Reading a nanobody against the exposed strand of 7-carboxy-7-deazaguanine synthase

The surface this nanobody covers combines an exposed strand edge, whose backbone is open to pairing, with greasy helix side chains beside it and polar loops around it. The target is 7-carboxy-7-deazaguanine synthase, an enzyme in the pathway to 7-deazapurine-modified nucleosides. Every structure and every outcome below was computed from predicted models; nothing was measured.

Target sequence: MSIDAVLAEVSRHPTRQVCVTGGEPLAQKDAPQLLSALCDAGYEVALETSGALDISGVDPRVFRIMDLKAPSSGECGRNRWENLDCLTAKDEIKIVVASRNDYEWARETIGEHGLPARCPVLLSPAQGQIDPAELAEWILADGLEVRLQLQLHKVLWGNMRGK

Starting nanobody sequence: QVQLQESGGGLVQAGSSLRLACAATGSISDFIAEGWYRQAPGKQRGMVAIIFHDGPTDYADSVKGRFTISRDNAKNTVYLQMNSLKPEDTATYYCHAITVSDGDDMLRLEIYWGQGTQVTVSS

In silico complex, binder last:
Amino acid sequence: MSIDAVLAEVSRHPTRQVCVTGGEPLAQKDAPQLLSALCDAGYEVALETSGALDISGVDPRVFRIMDLKAPSSGECGRNRWENLDCLTAKDEIKIVVASRNDYEWARETIGEHGLPARCPVLLSPAQGQIDPAELAEWILADGLEVRLQLQLHKVLWGNMRGK
Amino acid sequence: QVQLQESGGGLVQAGSSLRLACAATGSISDFIAEGWYRQAPGKQRGMVAIIFHDGPTDYADSVKGRFTISRDNAKNTVYLQMNSLKPEDTATYYCHAITVSDGDDMLRLEIYWGQGTQVTVSS
Repeated sequence: MSIDAVLAEVSRHPTRQVCVTGGEPLAQKDAPQLLSALCDAGYEVALETSGALDISGVDPRVFRIMDLKAPSSGECGRNRWENLDCLTAKDEIKIVVASRNDYEWARETIGEHGLPARCPVLLSPAQGQIDPAELAEWILADGLEVRLQLQLHKVLWGNMRGK
Repeated sequence: QVQLQESGGGLVQAGSSLRLACAATGSISDFIAEGWYRQAPGKQRGMVAIIFHDGPTDYADSVKGRFTISRDNAKNTVYLQMNSLKPEDTATYYCHAITVSDGDDMLRLEIYWGQGTQVTVSS
């Protein structure tokens, strides 16, 4: 991957905020160098990553949004728990919830590892697999210290449901 | 969500040609670069060929003059034409793409890999 070509294309856009994401950015050997180069060029940089790979080599200027994979993903066994030790308050943990079983797993994991004390924790409903309103109700009933991450159509959808 | 799907791999004799295709499925609109990487057993994944949005291409020294990368924008597909194949070209070939999209307050830079397709060149 040519980092110079990426920087040249990114510079054609007026925004100074960049989120590096995709299938798994850290599977690209040069991804840490790209992230640092974007920071050096004055961008505010975020990284979305699966949490299966070591995140400790990522430039500390980067906001890291790390998944923890719940059981329905089929990748729960790939979570790299050592990554929790390098998270900072500027980072975020995201858990996609597809079922009640996933929610219960998330609740237990949050408690066991004290995740809210490390960084913000976001729960996101898996599209078409669970009702976002049900997820919200579960969070409220447990008083769970998380944010509910919804897409734009949550506003539209919430209006129809509420109401 | 984007998925890259490789096709065209197989077992061929040295001196033969193959054409690999990588079709993108899902919403992929603005790529910065697409390419092919390969990984032989016991080796690191290495660049083979890259095509950039504005047309320039780059090749690994070991394939220059034998391989040609091209893109069909209408089909959202990138091709690797592999001529004069050698046993050392034996590897799993991976499609790779990096894309950019302009969100409301944020530029999203997305990095994708295909699942890989096997190319085996016998002597």

Residues are counted sequentially along each chain, not by an antibody numbering scheme. In the starting model, the binder's long CDR3 lay along the target's strand from Q17 to G23. Binder residues L107, L109 and I111 made backbone-to-backbone hydrogen bonds there, while their side chains reached target residues such as V10, V18, V6, V20 and P25. Binder residue R108 formed a salt bridge with the target's E48. From CDR1, I32 touched the target's V6 and E9; from CDR2, F52 sat against its S2 and A5. Each mutant below was compared with the incumbent, the best design so far.

The first mutant carried I32->Y. In silico, this substitution should lower affinity for the target, and by a wide margin, so the incumbent stayed. I32 had rested on the target's V6 and E9, but the model could not place Y32 with any confidence. Tyrosine is larger and carries a polar hydroxyl, which may suit the small hydrophobic V6 poorly.

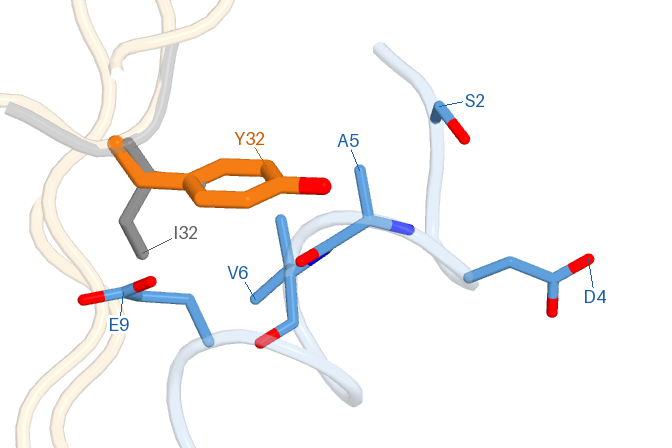
Close-up of I32->Y laid onto the earlier design's pose, near target residues V6 and E9, with the old side chain in gray, the new one in orange and the target in blue. The close-ups each come from a single predicted structure, whose polar contacts are dashed; some don't hold up in repeat predictions, and the text doesn't count them.

Next came L107->I. From what the model says, it likely has almost no effect on binding, and the incumbent was kept. I107 held the same neighbours as L107, the target's V10, H13, T15 and V18, and the same backbone bonds to Q17 and C19. The two side chains are isomers of equal size and similar greasiness, which probably explains the small difference.

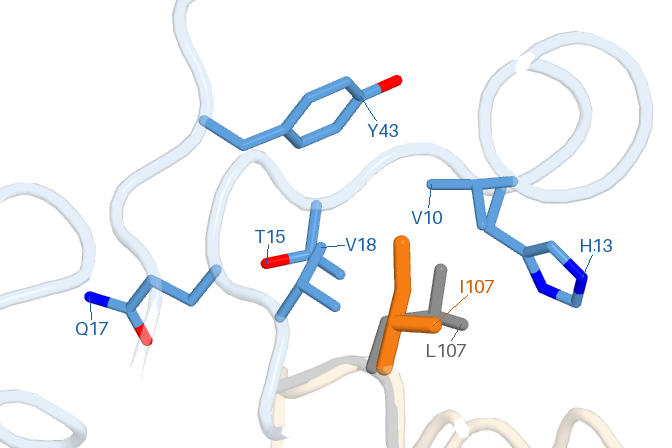
Close-up of L107->I beside target residues V10, H13, T15 and V18.

The next mutant paired M106->I + I111->F. Under this variant, interaction with the target was predicted to be essentially unaffected, so the incumbent remained. M106 had touched the target's C19; I106 leaned on H153 and W157 instead. F111 kept the backbone bonds to T21 and G23 and the contact with P25, and added V20, Q28 and L34. Elsewhere, binder residue D105 lost its backbone bond to T15. Gains and losses may have offset each other, though the pair cannot be separated.

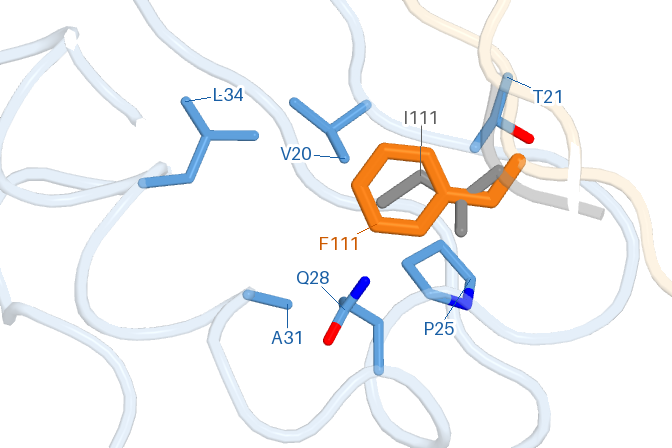
Close-up of I111->F beside target residues V20, P25, Q28 and L34.

Then E110->D + I111->M were made together. Predicted binding after this change was much weaker, and the incumbent stood. E110 had sat against the target's T21, and I111 had paired with T21 and G23 while covering P25. Neither new residue could be placed reliably. D110 keeps the charge on a shorter side chain and M111 is still hydrophobic, so the contacts do not say which change did the harm.

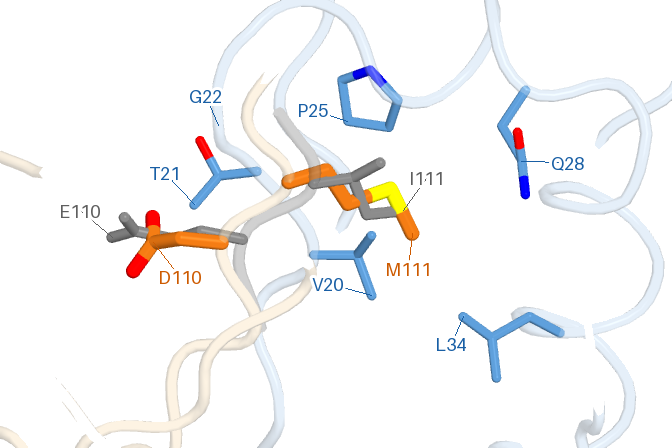
Close-up of E110->D and I111->M near target residues T21, G22 and P25.

I32->V returned to CDR1. It likely made the binder, relative to the incumbent, neither noticeably tighter nor looser, so nothing was carried forward. V32 rested on the target's A5 and E9 where I32 had met V6 and E9, and D105's backbone bond to T15 disappeared. Valine is a slightly smaller aliphatic side chain, so the character of the contact probably changed little.

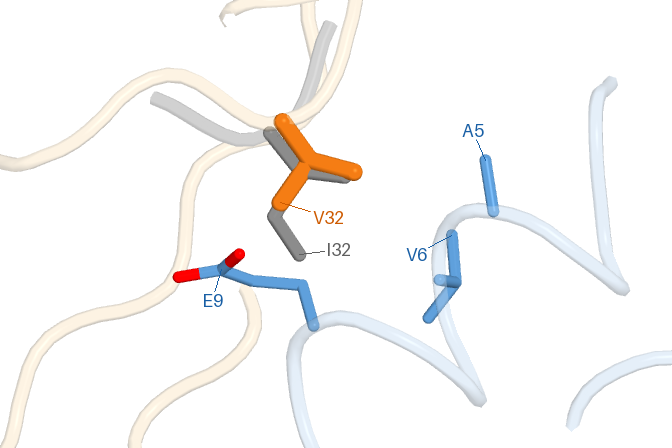
Close-up of I32->V beside target residues A5, V6 and E9.

I32->K + D105->T followed. Under this pair, the predicted affinity of the binder moved sharply downward, and the incumbent was retained. I32 had contacted V6 and E9, and D105 had made a backbone bond to T15; neither replacement was placed with confidence. Lysine might have been expected to attract the acidic E9, but its charge is a poor match for V6. That may have contributed, though D105->T could share the blame.

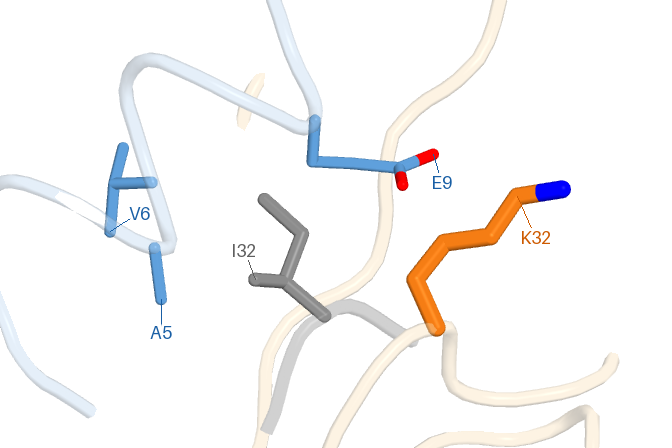
Close-up of I32->K near target residues A5, V6 and E9.

The next mutant combined I98->T + L109->I. In silico, it should not alter affinity for the target appreciably, and the incumbent stayed in place. T98 made only slight contact with the target's M1 and V6, where I98 had sat firmly on M1. I109 kept V6, V20 and the backbone bonds to C19 and T21, and also reached V10 and L38. The greasier contact at 109 may have balanced the weaker one at 98.

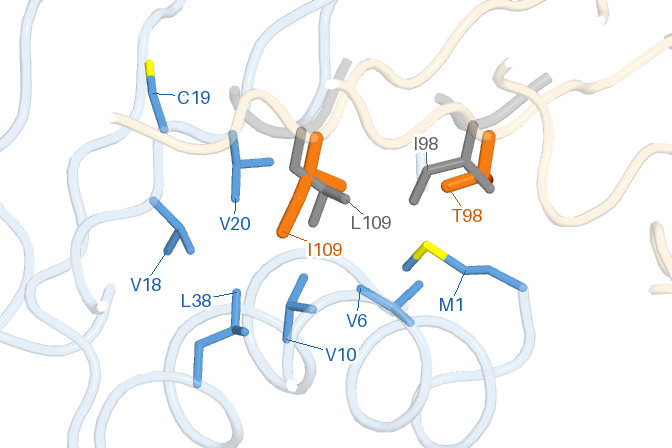
Close-up of I98->T and L109->I near target residues M1, V6, V10, V20 and L38.

D105->G + E110->T came next. From what the model says, this pair likely enhances binding, and by a large step, so it became the new incumbent. G105 only grazed the target's T15 and Q17, giving up D105's backbone bond, while T110 still sat against T21 as E110 had. Framework residue Y37 gained contact with Q28 and a hydrogen bond to D30, and Q44 met K29. Two negative charges are gone from the binder, which may suit these polar, uncharged neighbours, but the pair does not show which substitution mattered more.

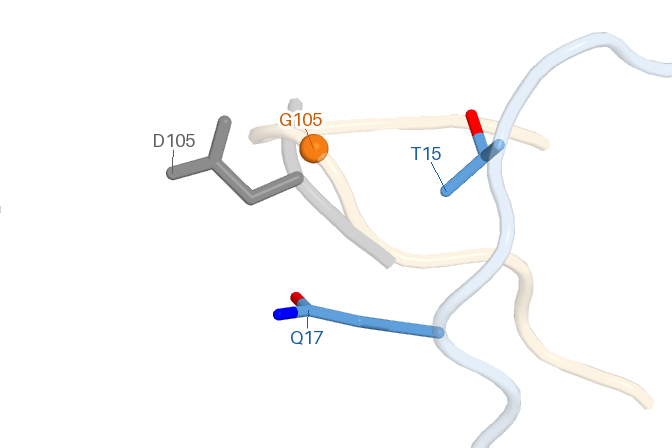
Close-up of D105->G near target residues T15 and Q17.

On that new incumbent, I98->V + G105->K were tried. Under this variant, interaction with the target was predicted to be strongly disfavoured, and the incumbent held. I98 had only grazed M1 and V6, and G105 had only grazed T15 and Q17; neither new residue had a dependable position. Lysine puts a long, charged side chain where there had been none, a plausible source of trouble that the pairing leaves unproven.

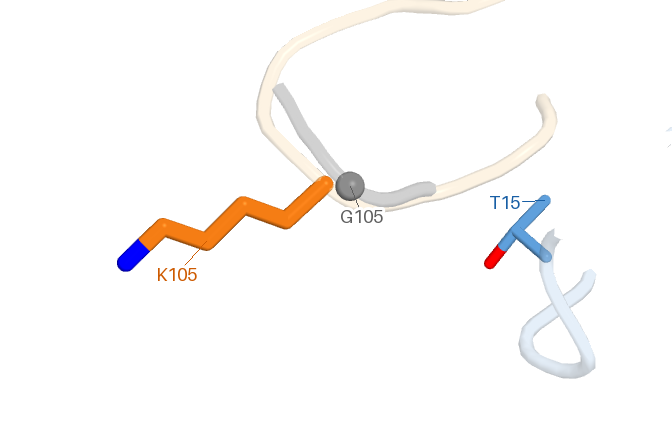
Close-up of G105->K near target residue T15.

I50->S + D102->N were introduced together. Predicted binding after the change was about the same, so neither was kept. S50 made slight contact with M1 and S2, much as I50 had with M1. D102 had hydrogen-bonded to T15, whereas N102 only brushed H13, P14 and T15. Asparagine is close to aspartate in size and still polar, which may be why the lost bond cost little.

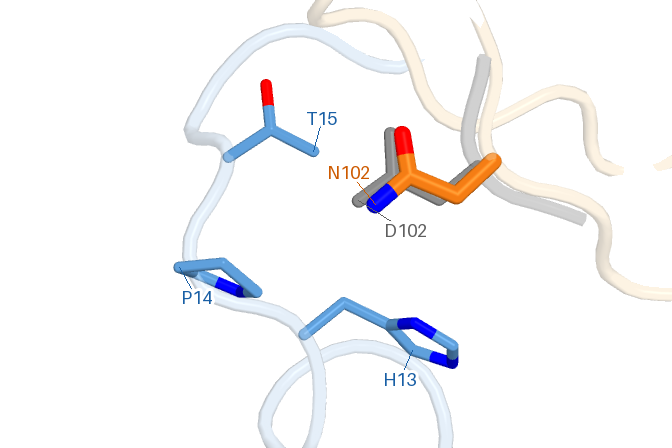
Close-up of D102->N near target residues H13, P14 and T15.

Next, D102->L + L107->M were tested. The pair likely made the binder, relative to the incumbent, a looser one by prediction, and it was dropped. L102 lost D102's hydrogen bond to T15 and merely grazed that residue. M107 kept the contacts with V10, H13 and V18 and the backbone bonds to Q17 and C19, and added T15. Since 107 lost nothing visible, the nonpolar side chain at 102 is the likelier problem, but this is not isolated.

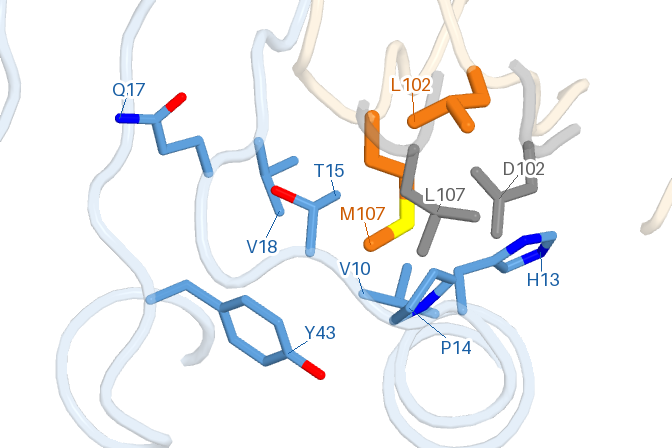
Close-up of D102->L and L107->M near target residues V10, H13, T15 and V18.

L107->I was then made again, this time on the improved background. Under it, the predicted affinity of the binder moved upward, a plain gain, and it was carried forward. I107 kept V10, H13 and V18 and the backbone bonds to Q17 and C19, while adding T15. Around it, V100 met V10, G105 gained a backbone bond to T15, and D102 exchanged its hydrogen bond to T15 for contact with H13. Isoleucine branches closer to the backbone than leucine, which may fit better here, although the same swap was neutral in the starting design.

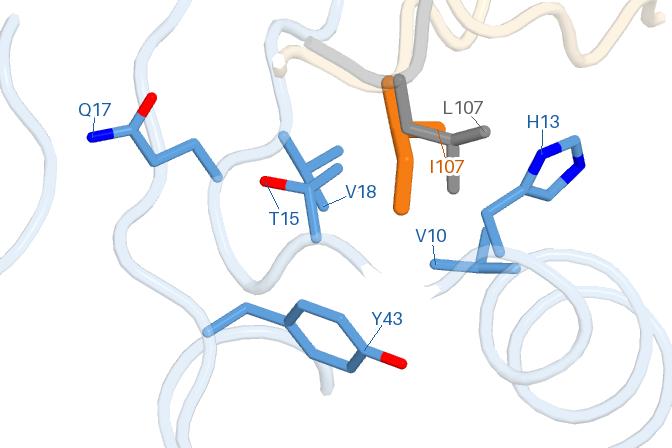
Close-up of L107->I in the improved background, beside target residues V10, H13, T15 and V18.

D104->S + I111->V were made on this incumbent. In silico, the pair should lower affinity for the target substantially, so the incumbent stayed. Position 104 had no steady target contact before or after. V111 kept the backbone bonds to T21 and G23 but no longer touched P25, and contacts from Y37 to D30 and from R45 to A27 vanished. The smaller valine may simply fall short of P25, though the pair leaves this open.

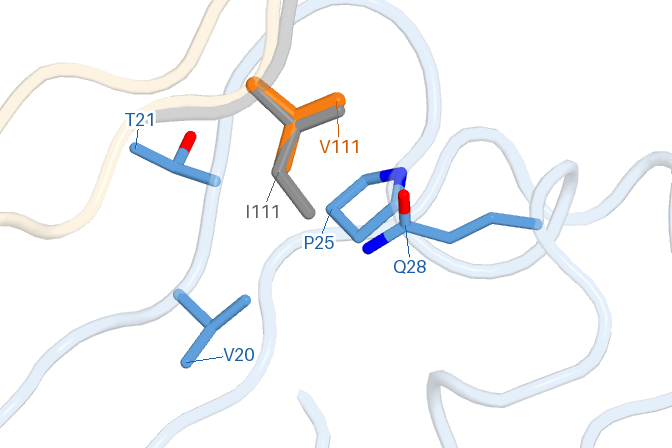
Close-up of I111->V near target residues V20, T21, P25 and Q28.

D104->G + L109->I followed. From what the model says, they likely diminish binding, and the incumbent was kept. Residue 104 again made no steady contact. I109 held V6, V20 and its backbone bonds, traded L34 for V10, V18 and L38, and so looked no poorer locally. The losses lay elsewhere: F52 left V6, and D58's side chain lost its hydrogen bond to the backbone of S2.

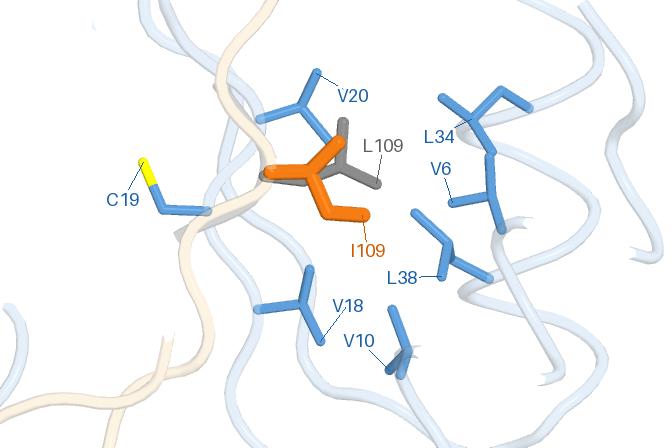
Close-up of L109->I, from the mutant that also carried D104->G, near target residues V6, V10, V18, L34 and L38.

I111->P was made alone. Under this variant, interaction with the target was predicted to be strongly disfavoured, leaving the incumbent unchanged. I111 had bonded through its backbone to T21 and G23 and covered P25; P111 had no trustworthy placement. Proline lacks the backbone N-H that other residues can offer for hydrogen bonding, a likely handicap in a strand-pairing position.

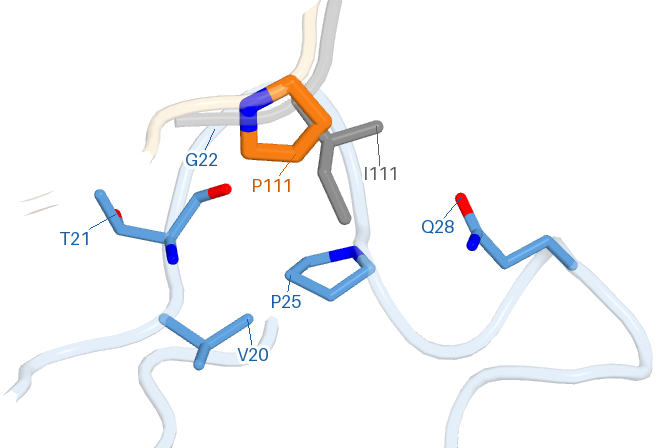
Close-up of I111->P laid onto the earlier design's pose, near target residues T21, G22 and P25.

L109->I was then tested by itself. Predicted binding after it was weaker, and the incumbent remained. The contacts changed at 109 as they had alongside D104->G, with the same losses at F52 and D58, so this substitution alone is enough to produce the decline. The side chain's own contacts do not explain it; the disturbed CDR2 contacts might.

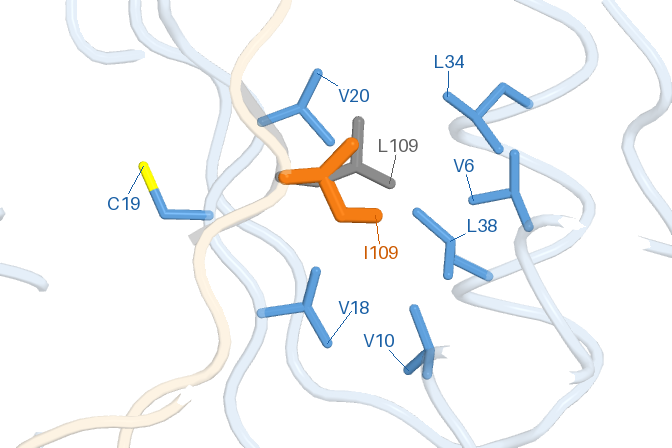
Close-up of L109->I as a single substitution, near target residues V6, V10, V18, L34 and L38.

G105->A + L109->N were combined next. The pair likely made the binder, relative to the incumbent, a far looser one by prediction, and it was rejected. G105 had bonded through its backbone to T15, and L109 had sat among V6, V20 and L34. Neither replacement settled into a reliable position. Asparagine is polar and suits that hydrophobic setting badly, a probable cause, though alanine's part is unknown.

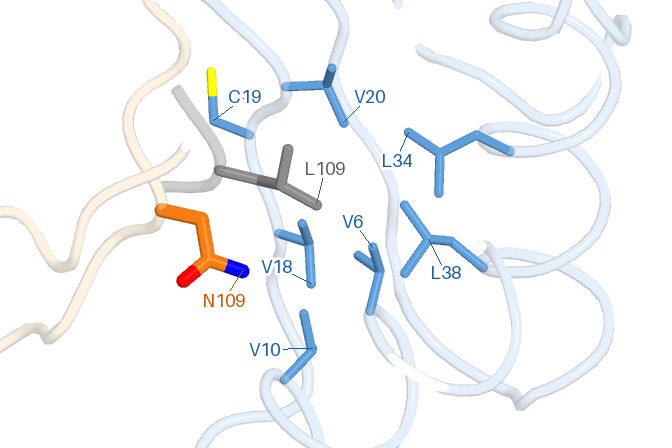
Close-up of L109->N laid onto the earlier design's pose, near target residues V6, V20 and L34.

F52->Y + I111->R were also paired. Under them, the predicted affinity of the binder moved steeply downward, and the incumbent stood. Y52 gained a side-chain hydrogen bond to the backbone of S2 and kept A5, but lost V6. R111 formed a salt bridge with D30 and touched Q28, yet gave up P25 and the backbone bond to G23, while Y37 lost its contacts with Q28 and D30. The new charge pairing apparently did not repay those losses.

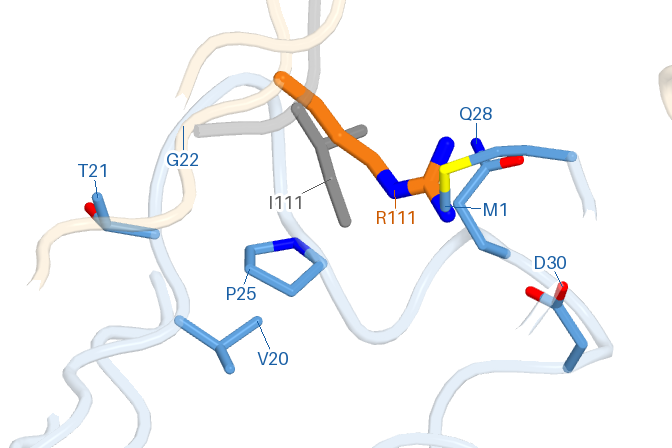
Close-up of I111->R near target residues T21, P25, Q28 and D30.

The overall best was therefore the start plus D105->G, E110->T and L107->I, predicted to be far better than the starting design.

Final nanobody sequence: QVQLQESGGGLVQAGSSLRLACAATGSISDFIAEGWYRQAPGKQRGMVAIIFHDGPTDYADSVKGRFTISRDNAKNTVYLQMNSLKPEDTATYYCHAITVSDGDGMIRLTIYWGQGTQVTVSS

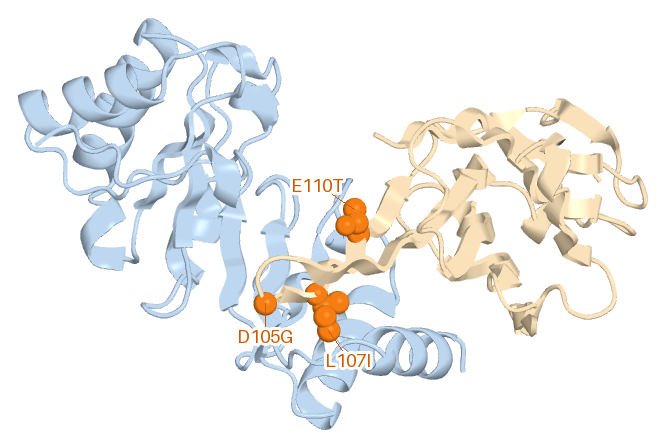
The whole final complex, with the target in pale blue, the binder in pale orange and the side chains that differ from the start as orange spheres.

What the predictions favor for this target is a CDR3 strand that pairs with its backbone from Q17 to G23 and presents hydrophobic side chains. At 107, isoleucine or leucine suits V10 and V18, with isoleucine ahead only in the improved background. At 109, leucine is the safer choice among V6, V20 and L34: isoleucine alone was worse there, though neutral beside I98->T in the start, and asparagine appeared only in a failing pair. At 111, isoleucine covers P25 and pairs with T21 and G23. Phenylalanine was tolerated beside M106->I, proline alone was strongly disfavoured, and methionine, valine and arginine all sat in failing pairs.

At 32, a compact aliphatic side chain fits beside V6 and E9; tyrosine is best avoided, and lysine is suspect. Glycine at 105 and threonine at 110 arrived together in a large predicted gain, so their credit is shared, while lysine or alanine at 105 appeared only in pairs that fared far worse. Near T15, a polar residue at 102 looks safer than leucine. Phenylalanine at 52 and the framework contacts of Y37 and R45 with D30 and A27 also seem worth preserving.